The target is a bacterial flavin reductase-like domain-containing protein.

Target sequence: MTNTELGPEALSIDERTQFRQAVSQFATGIAVVSVQAENTAEVHGMTINSFTSVSLDPPTVLISLKSGRTHGLIRNHLRFGVSVLHDEQVGLSALFSGKAPADSRPEFVVPNHSPVLRSALAWFECEVQQQVDIHDHTLFIARVTASGCVQGAPLLFFSSRYHRRQSWS

Starting nanobody, numbered sequentially along the chain: QVQLVESGGGLVQAGGSLRLSCAASGISFRINSMAWYRQDPGKQRALVARINSFGLTYYDDSVKGRFTISRDNAKNTVHLQMNSLKPEDTAVYYCNAWVARESQFYWGQGTQVTVSS

The predicted pose of the binder on its target:
Amino acid sequence: MTNTELGPEALSIDERTQFRQAVSQFATGIAVVSVQAENTAEVHGMTINSFTSVSLDPPTVLISLKSGRTHGLIRNHLRFGVSVLHDEQVGLSALFSGKAPADSRPEFVVPNHSPVLRSALAWFECEVQQQVDIHDHTLFIARVTASGCVQGAPLLFFSSRYHRRQSWS
Amino acid sequence: QVQLVESGGGLVQAGGSLRLSCAASGISFRINSMAWYRQDPGKQRALVARINSFGLTYYDDSVKGRFTISRDNAKNTVHLQMNSLKPEDTAVYYCNAWVARESQFYWGQGTQVTVSS
């Protein structure tokens, strides 16, 4: 007897687990995408590891973002901030992943138009140039209108775990 | 000096159409987005539609499929084609221009749209 065939749109539990494990072998940094809410000073954000530099001239980046509050605000405003986290900012990563960290308090600044984290390793202000809806995610291709960085060590993500530079060796 | 001049408002029967226009002058830098907001008495301005310099658009859910925003980047003009108008669309409509390099939002004086039943 053969097992029941899965539908063409779905992966089995084993296939999803294998995909997640394989993707986790691509080491990344961690960033927070952020947007100010309409008519308030409130900032909404989402932790991502899907940040990619696309072009230097003109300066262009890409993010992949799941549907949600931050995603909707980006579609509304057509702009957003990105903050690359340094290795002491695991708490901010957890906060903007929807986990309930006890002691993280984000401090945002707005250089020109979009909020970024004050203590970020690097930051980008972005204007959406193109968006592509893929399942429950949107790819936002964006022109960078301003950016900056400081010296420091990045927060690393590999094998579904956070790492610091010194723990890598 | 910066001016945003709206035109095209007025009185129209329900089910009718209006085309709002706005021209921006006196702005030295690229306008990153242009938008239409509406204001009901005693309320804050609410975004109706936005278009950026790349032609990417946003519409409030209440106007999707009925309103179309467009812009001419060379002339710094924005238009709002308002079709299938309802009495609920009655408001003062404001043109808005956002200039990222200046960190500035510029506003028009507003134009009244009145939709009679």

All structures and binding outcomes here come from computation, and none has been measured.

What does L56V, in the binder's CDR2, do to the starting design?

Prediction: Binding is stronger. L56 packs against target L78, V128 and Q131; valine keeps the first two and exchanges Q131 for Q129, while binder F54 loses contact with target E127. A shorter side chain may fit more easily here. This mutant becomes the reference.

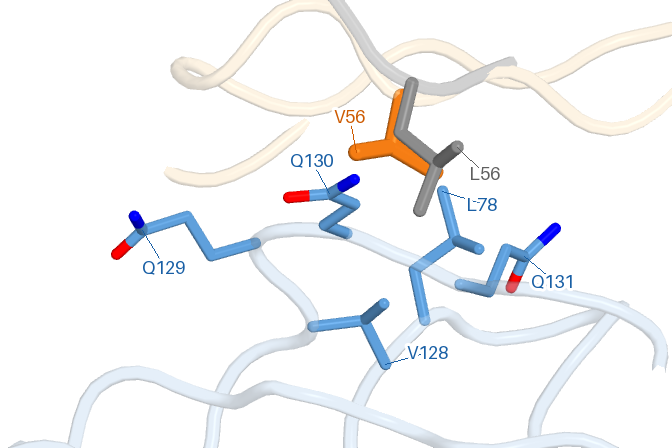
L56V beside target L78 and V128 to Q131, with the old side chain gray, the new one orange and target residues blue. Throughout, dashed lines are the polar contacts of just the one model drawn; the description keeps to bonds found in a majority of the models.

What if CDR3 gains a hydroxyl through F105Y?

Prediction: The substitution is neutral. F105 only grazes target R79, whereas tyrosine hydrogen-bonds to it. The bond may merely replace one with water, and F105 stays.

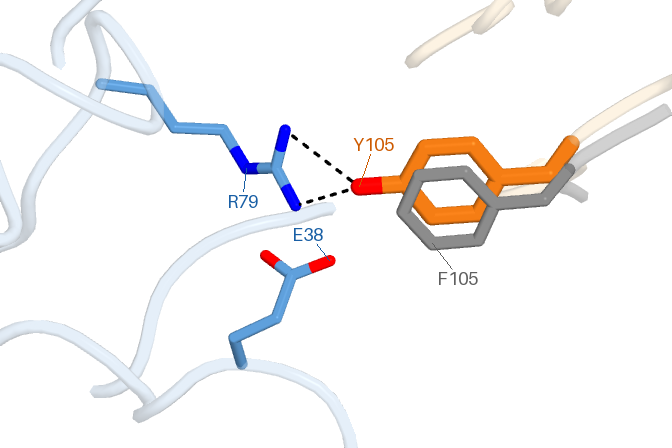
F105Y with target E38 and R79.

How does F54L, in CDR2, fare?

Prediction: Affinity is far lower. F54 lies against target Q129 and R143, and with leucine no reliable binding mode emerges. A flat aromatic ring probably suits these long polar side chains better than a branched aliphatic group. The reference stands.

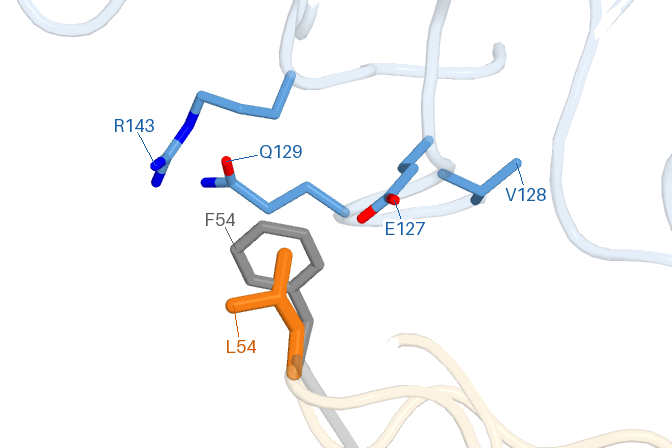
F54L overlaid on the reference pose, with target E127, V128, Q129 and R143.

What happens when binder position 56 turns polar with V56S?

Prediction: Binding is about the same. Serine touches target L78, V128 and Q129 just as valine does, and binder F54 regains target E127. Small size therefore seems to matter more here than hydrophobicity. Valine is retained.

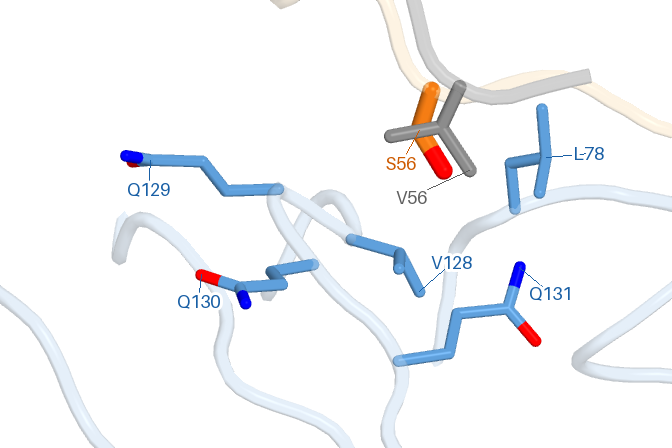
V56S with target L78 and V128 to Q131.

What comes of putting a charge into CDR3 with S103E?

Prediction: The effect is strongly negative. S103 hydrogen-bonds to the backbone of target N112, while the mutant has no dependable pose. Glutamate's length or charge may be hard to accommodate near that backbone, and serine stays.

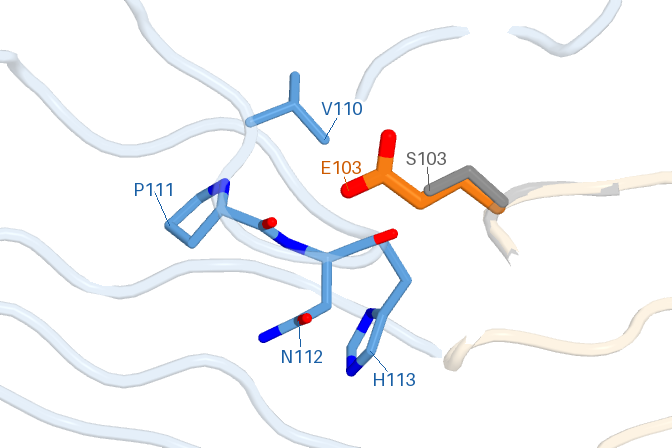
S103E overlaid on the reference pose, with target V110 to H113.

How do W98F and A100H act together in CDR3?

Prediction: The pair improves binding. Phenylalanine keeps tryptophan's packing on target R79 and H113, and histidine adds target E127 to alanine's contact with H113. Binder S53 also gains a hydrogen bond to E127, and binder F54 packs against it. Fuller coverage of E127 may explain the gain, though neither substitution is tested alone. Both enter the reference.

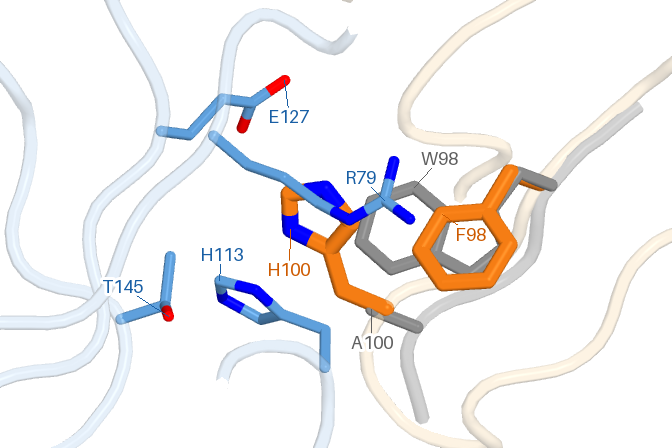
W98F and A100H with target R79, H113, E127 and T145.

What about an amide in CDR3, with S103N?

Prediction: Affinity is essentially unchanged. Asparagine rests against target N112 in place of serine's hydrogen bond to its backbone, suggesting that this bond is dispensable. The reference remains as it is.

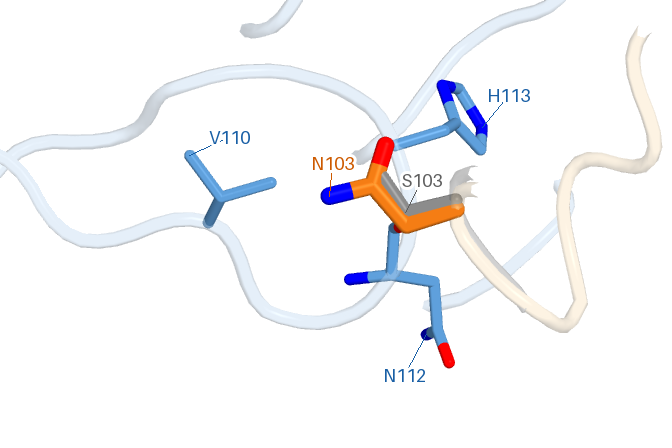
S103N with target V110, N112 and H113.

What follows from two glycines in CDR3, H100G and S103G?

Prediction: Binding is weaker. Binder position 100 gives up its packing on target H113 and E127, and position 103 its hydrogen bond to target N112, leaving only glancing contacts. Binder S53 and F54 also lose E127, although binder N32 now packs on it and binder R50 forms a salt bridge with target E38. Lost histidine packing or a looser loop could be responsible. Neither substitution is kept.

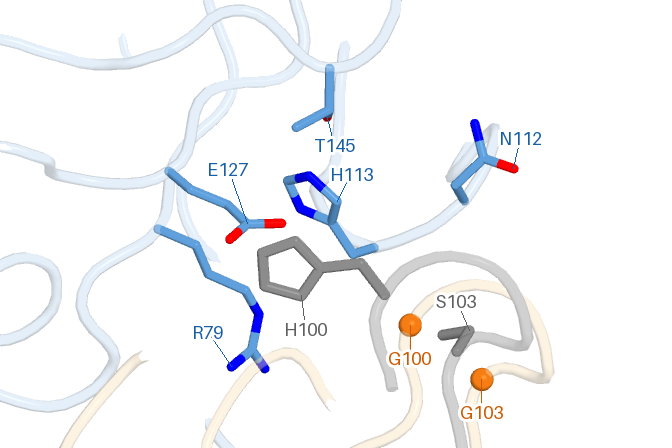
H100G and S103G with target R79, N112, H113, E127 and T145.

How does CDR3 respond to F98Y?

Prediction: The substitution is deleterious. F98 packs on target R79 and H113; tyrosine keeps H113 and hydrogen-bonds to the target's N112 backbone, but leaves R79. Binder H100 also loses target E127, and binder V56 loses target Q131. The new bond apparently fails to repay the lost packing, so F98 stays.

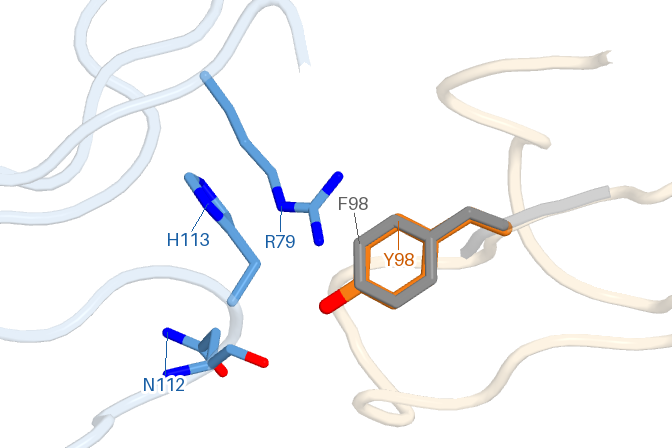
F98Y with target R79, N112 and H113.

What does shortening a CDR2 side chain with N52S do?

Prediction: It severely impairs binding. N52 packs on target L78 and E127 and hydrogen-bonds to the backbone of target V128, whereas the serine mutant finds no convincing pose. Serine is probably too short to reach that strand's backbone. Asparagine is retained.

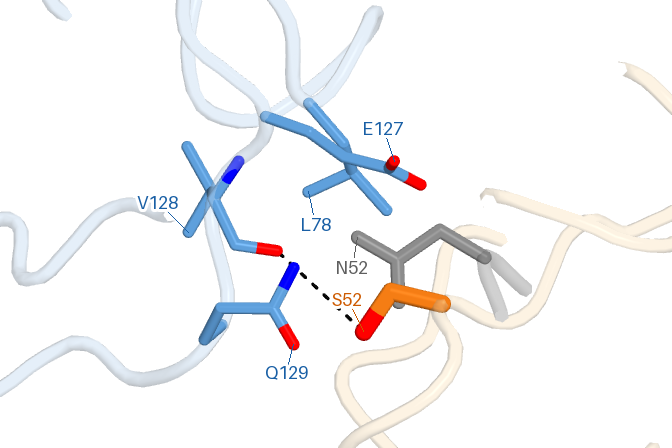
N52S with target L78, E127, V128 and Q129.

And if CDR3 gives up a ring through F105N?

Prediction: There is little effect on binding. Phenylalanine's faint touch on target R79 gives way to no lasting contact. Together with F105Y, this suggests a peripheral position, and the reference is unchanged.

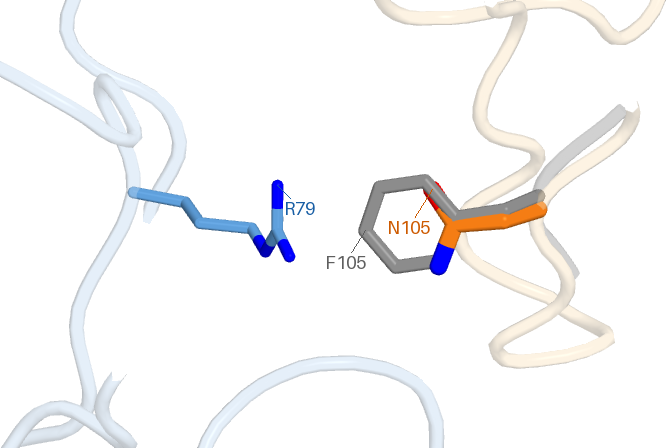
F105N with target R79.

Where does combining N52Y and F54Q in CDR2 lead?

Prediction: Affinity is much lower. No reliable pose remains to replace N52's bond to the target's V128 backbone or F54's packing on target E127, Q129 and R143. Tyrosine may crowd the strand and glutamine lacks a ring, so either could be the cause. Both are discarded.

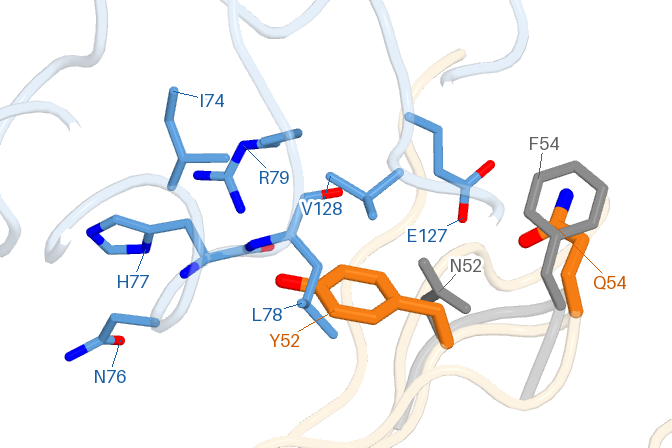
N52Y and F54Q overlaid on the reference pose, with target I74, N76 to R79, E127 and V128.

What is the result of E102L with S103G in CDR3?

Prediction: Affinity is higher. Neither glutamate nor leucine at binder position 102 holds a steady target contact, and glycine only brushes target N112, where serine makes a hydrogen bond. These contacts do not explain the gain, and neither substitution is isolated. The double mutant becomes the reference.

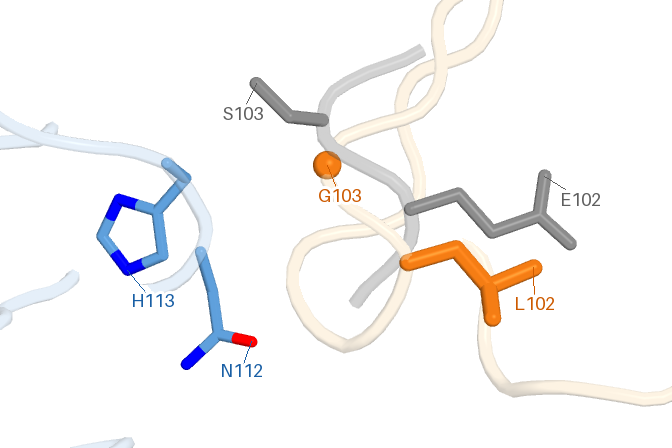
E102L and S103G with target N112 and H113.

How do two tyrosines fare, F54Y in CDR2 and R101Y in CDR3?

Prediction: The pair is highly deleterious. F54 packs on target E127, Q129 and R143, and binder R101 skims target N112, but neither tyrosine keeps a stable contact. Losing the extensive F54 packing is the likelier cause, although the pairing leaves this open. The reference stands.

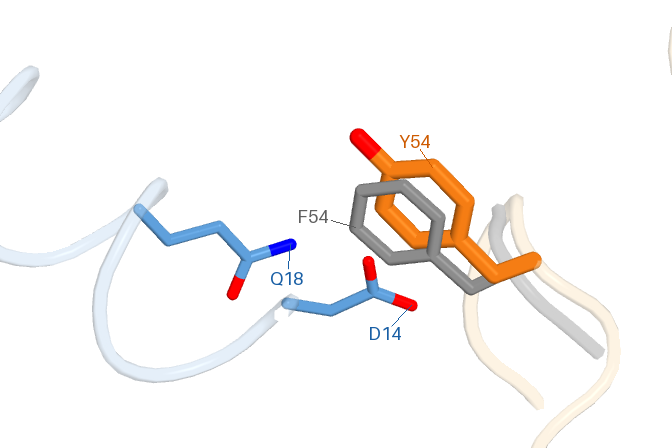
F54Y with target D14 and Q18, the reference binder overlaid on the mutant's pose.

What about F54V alongside Y58F, both in CDR2?

Prediction: Binding is far weaker. In the reference, F54 covers target E127, Q129 and R143, and Y58 rests on the target's helical R75 and N76; the mutant has no credible pose. Removing the ring at 54 could suffice, as with F54L, so the value of the Y58 hydroxyl is unknown. Neither substitution is carried forward.

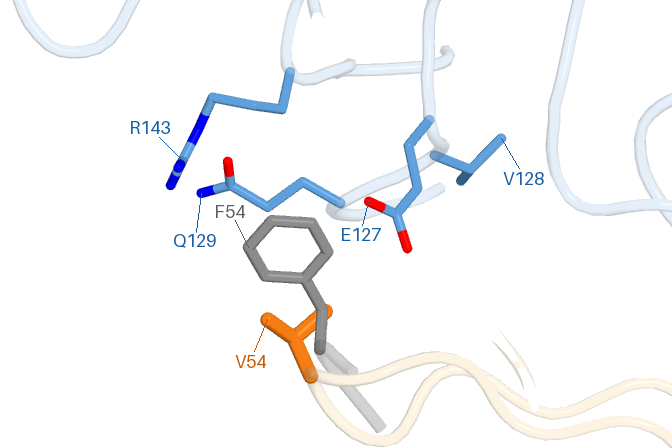
F54V overlaid on the reference pose, with target E127, V128, Q129 and R143.

What does an acidic residue in CDR2, T57D, bring?

Prediction: The effect is neutral. Threonine makes only marginal contact with target L78 and Q131, and aspartate makes none that persists, so there seems little to lose here. T57 stays.

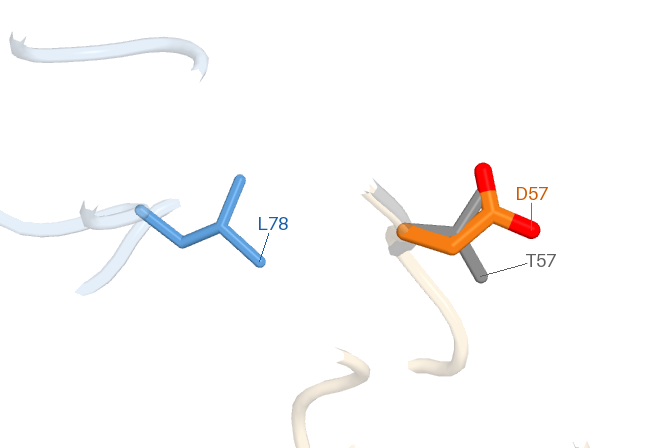
T57D with target L78.

How does S53T in CDR2 combine with F105Y in CDR3?

Prediction: Affinity stays about level. Two faint contacts become hydrogen bonds, binder T53 to target E127 and binder Y105 to target R79. Again, extra polar bonds may only offset lost hydration. The reference is kept.

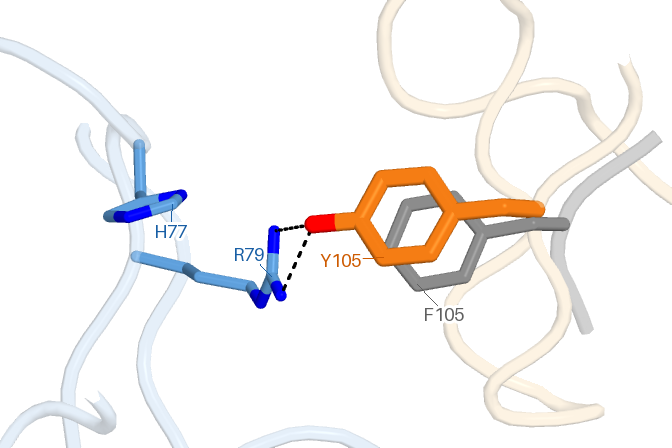
F105Y with target H77 and R79.

What happens with N32S in CDR1 and R50N in CDR2?

Prediction: Binding is greatly impaired. Binder N32 packs on and hydrogen-bonds to target E127, while binder R50 bonds to the target's N76 backbone and lies along its H77 and L78. The mutant yields no trustworthy pose. Both replacements are shorter and may fall short of these partners, but their effects cannot be separated. Neither is adopted.

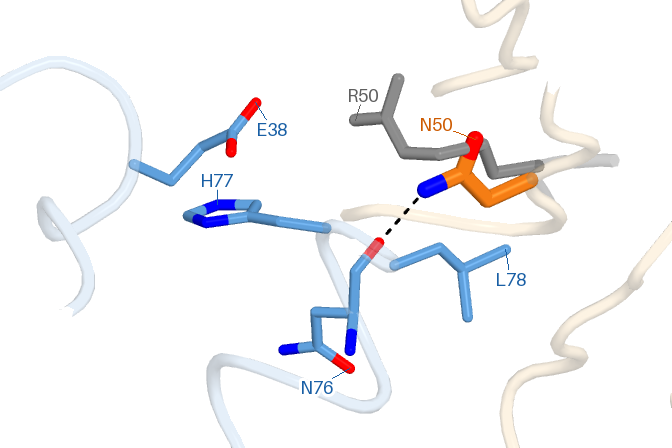
R50N with target E38, N76, H77 and L78.

The best design overall carries L56V, W98F, A100H, E102L and S103G, and its predicted binding is far stronger than that of the starting nanobody.

Final sequence: QVQLVESGGGLVQAGGSLRLSCAASGISFRINSMAWYRQDPGKQRALVARINSFGVTYYDDSVKGRFTISRDNAKNTVHLQMNSLKPEDTAVYYCNAFVHRLGQFYWGQGTQVTVSS

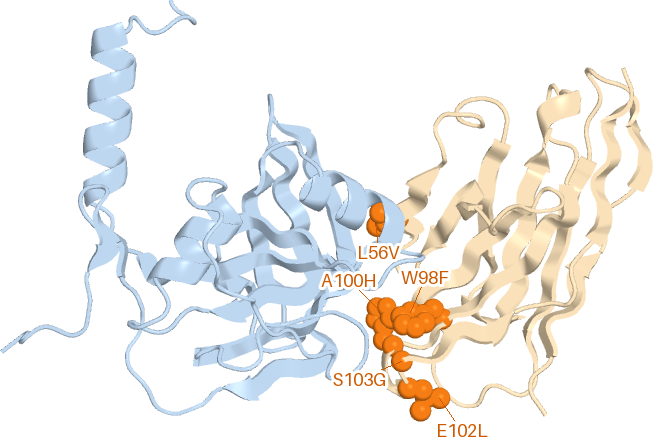
The final complex, with the target pale blue, the binder pale orange and side chains that differ from the start as orange spheres.

What, then, does this target want from a binder? The predictions favor close coverage of its strand from E127 to Q131 and the neighboring stretch from R75 to R79. The clearest preferences are asparagine at binder position 52, bonding to the target's V128 backbone, and phenylalanine at 54, lying across target E127, Q129 and R143. Position 56 favors a small side chain, either valine or serine. In CDR3, the favored pairing is F98 with H100, which together cover target R79, H113 and E127.

Binder N32, R50 and Y58 are worth preserving for their contacts with target E127 and R75 to L78, though they are only changed in pairs. Framework Y37 adds an untested hydrogen bond to target E38. Binder L102 with G103 is favored for reasons the contacts leave unclear, while positions 53, 57 and 105 tolerate the substitutions tried.

The predictions argue against replacing binder N52 or F54, placing glutamate at 103 or tyrosine at 98, and putting glycine at both 100 and 103. They give no support to adding a hydrogen bond for its own sake, particularly when packing is lost in exchange.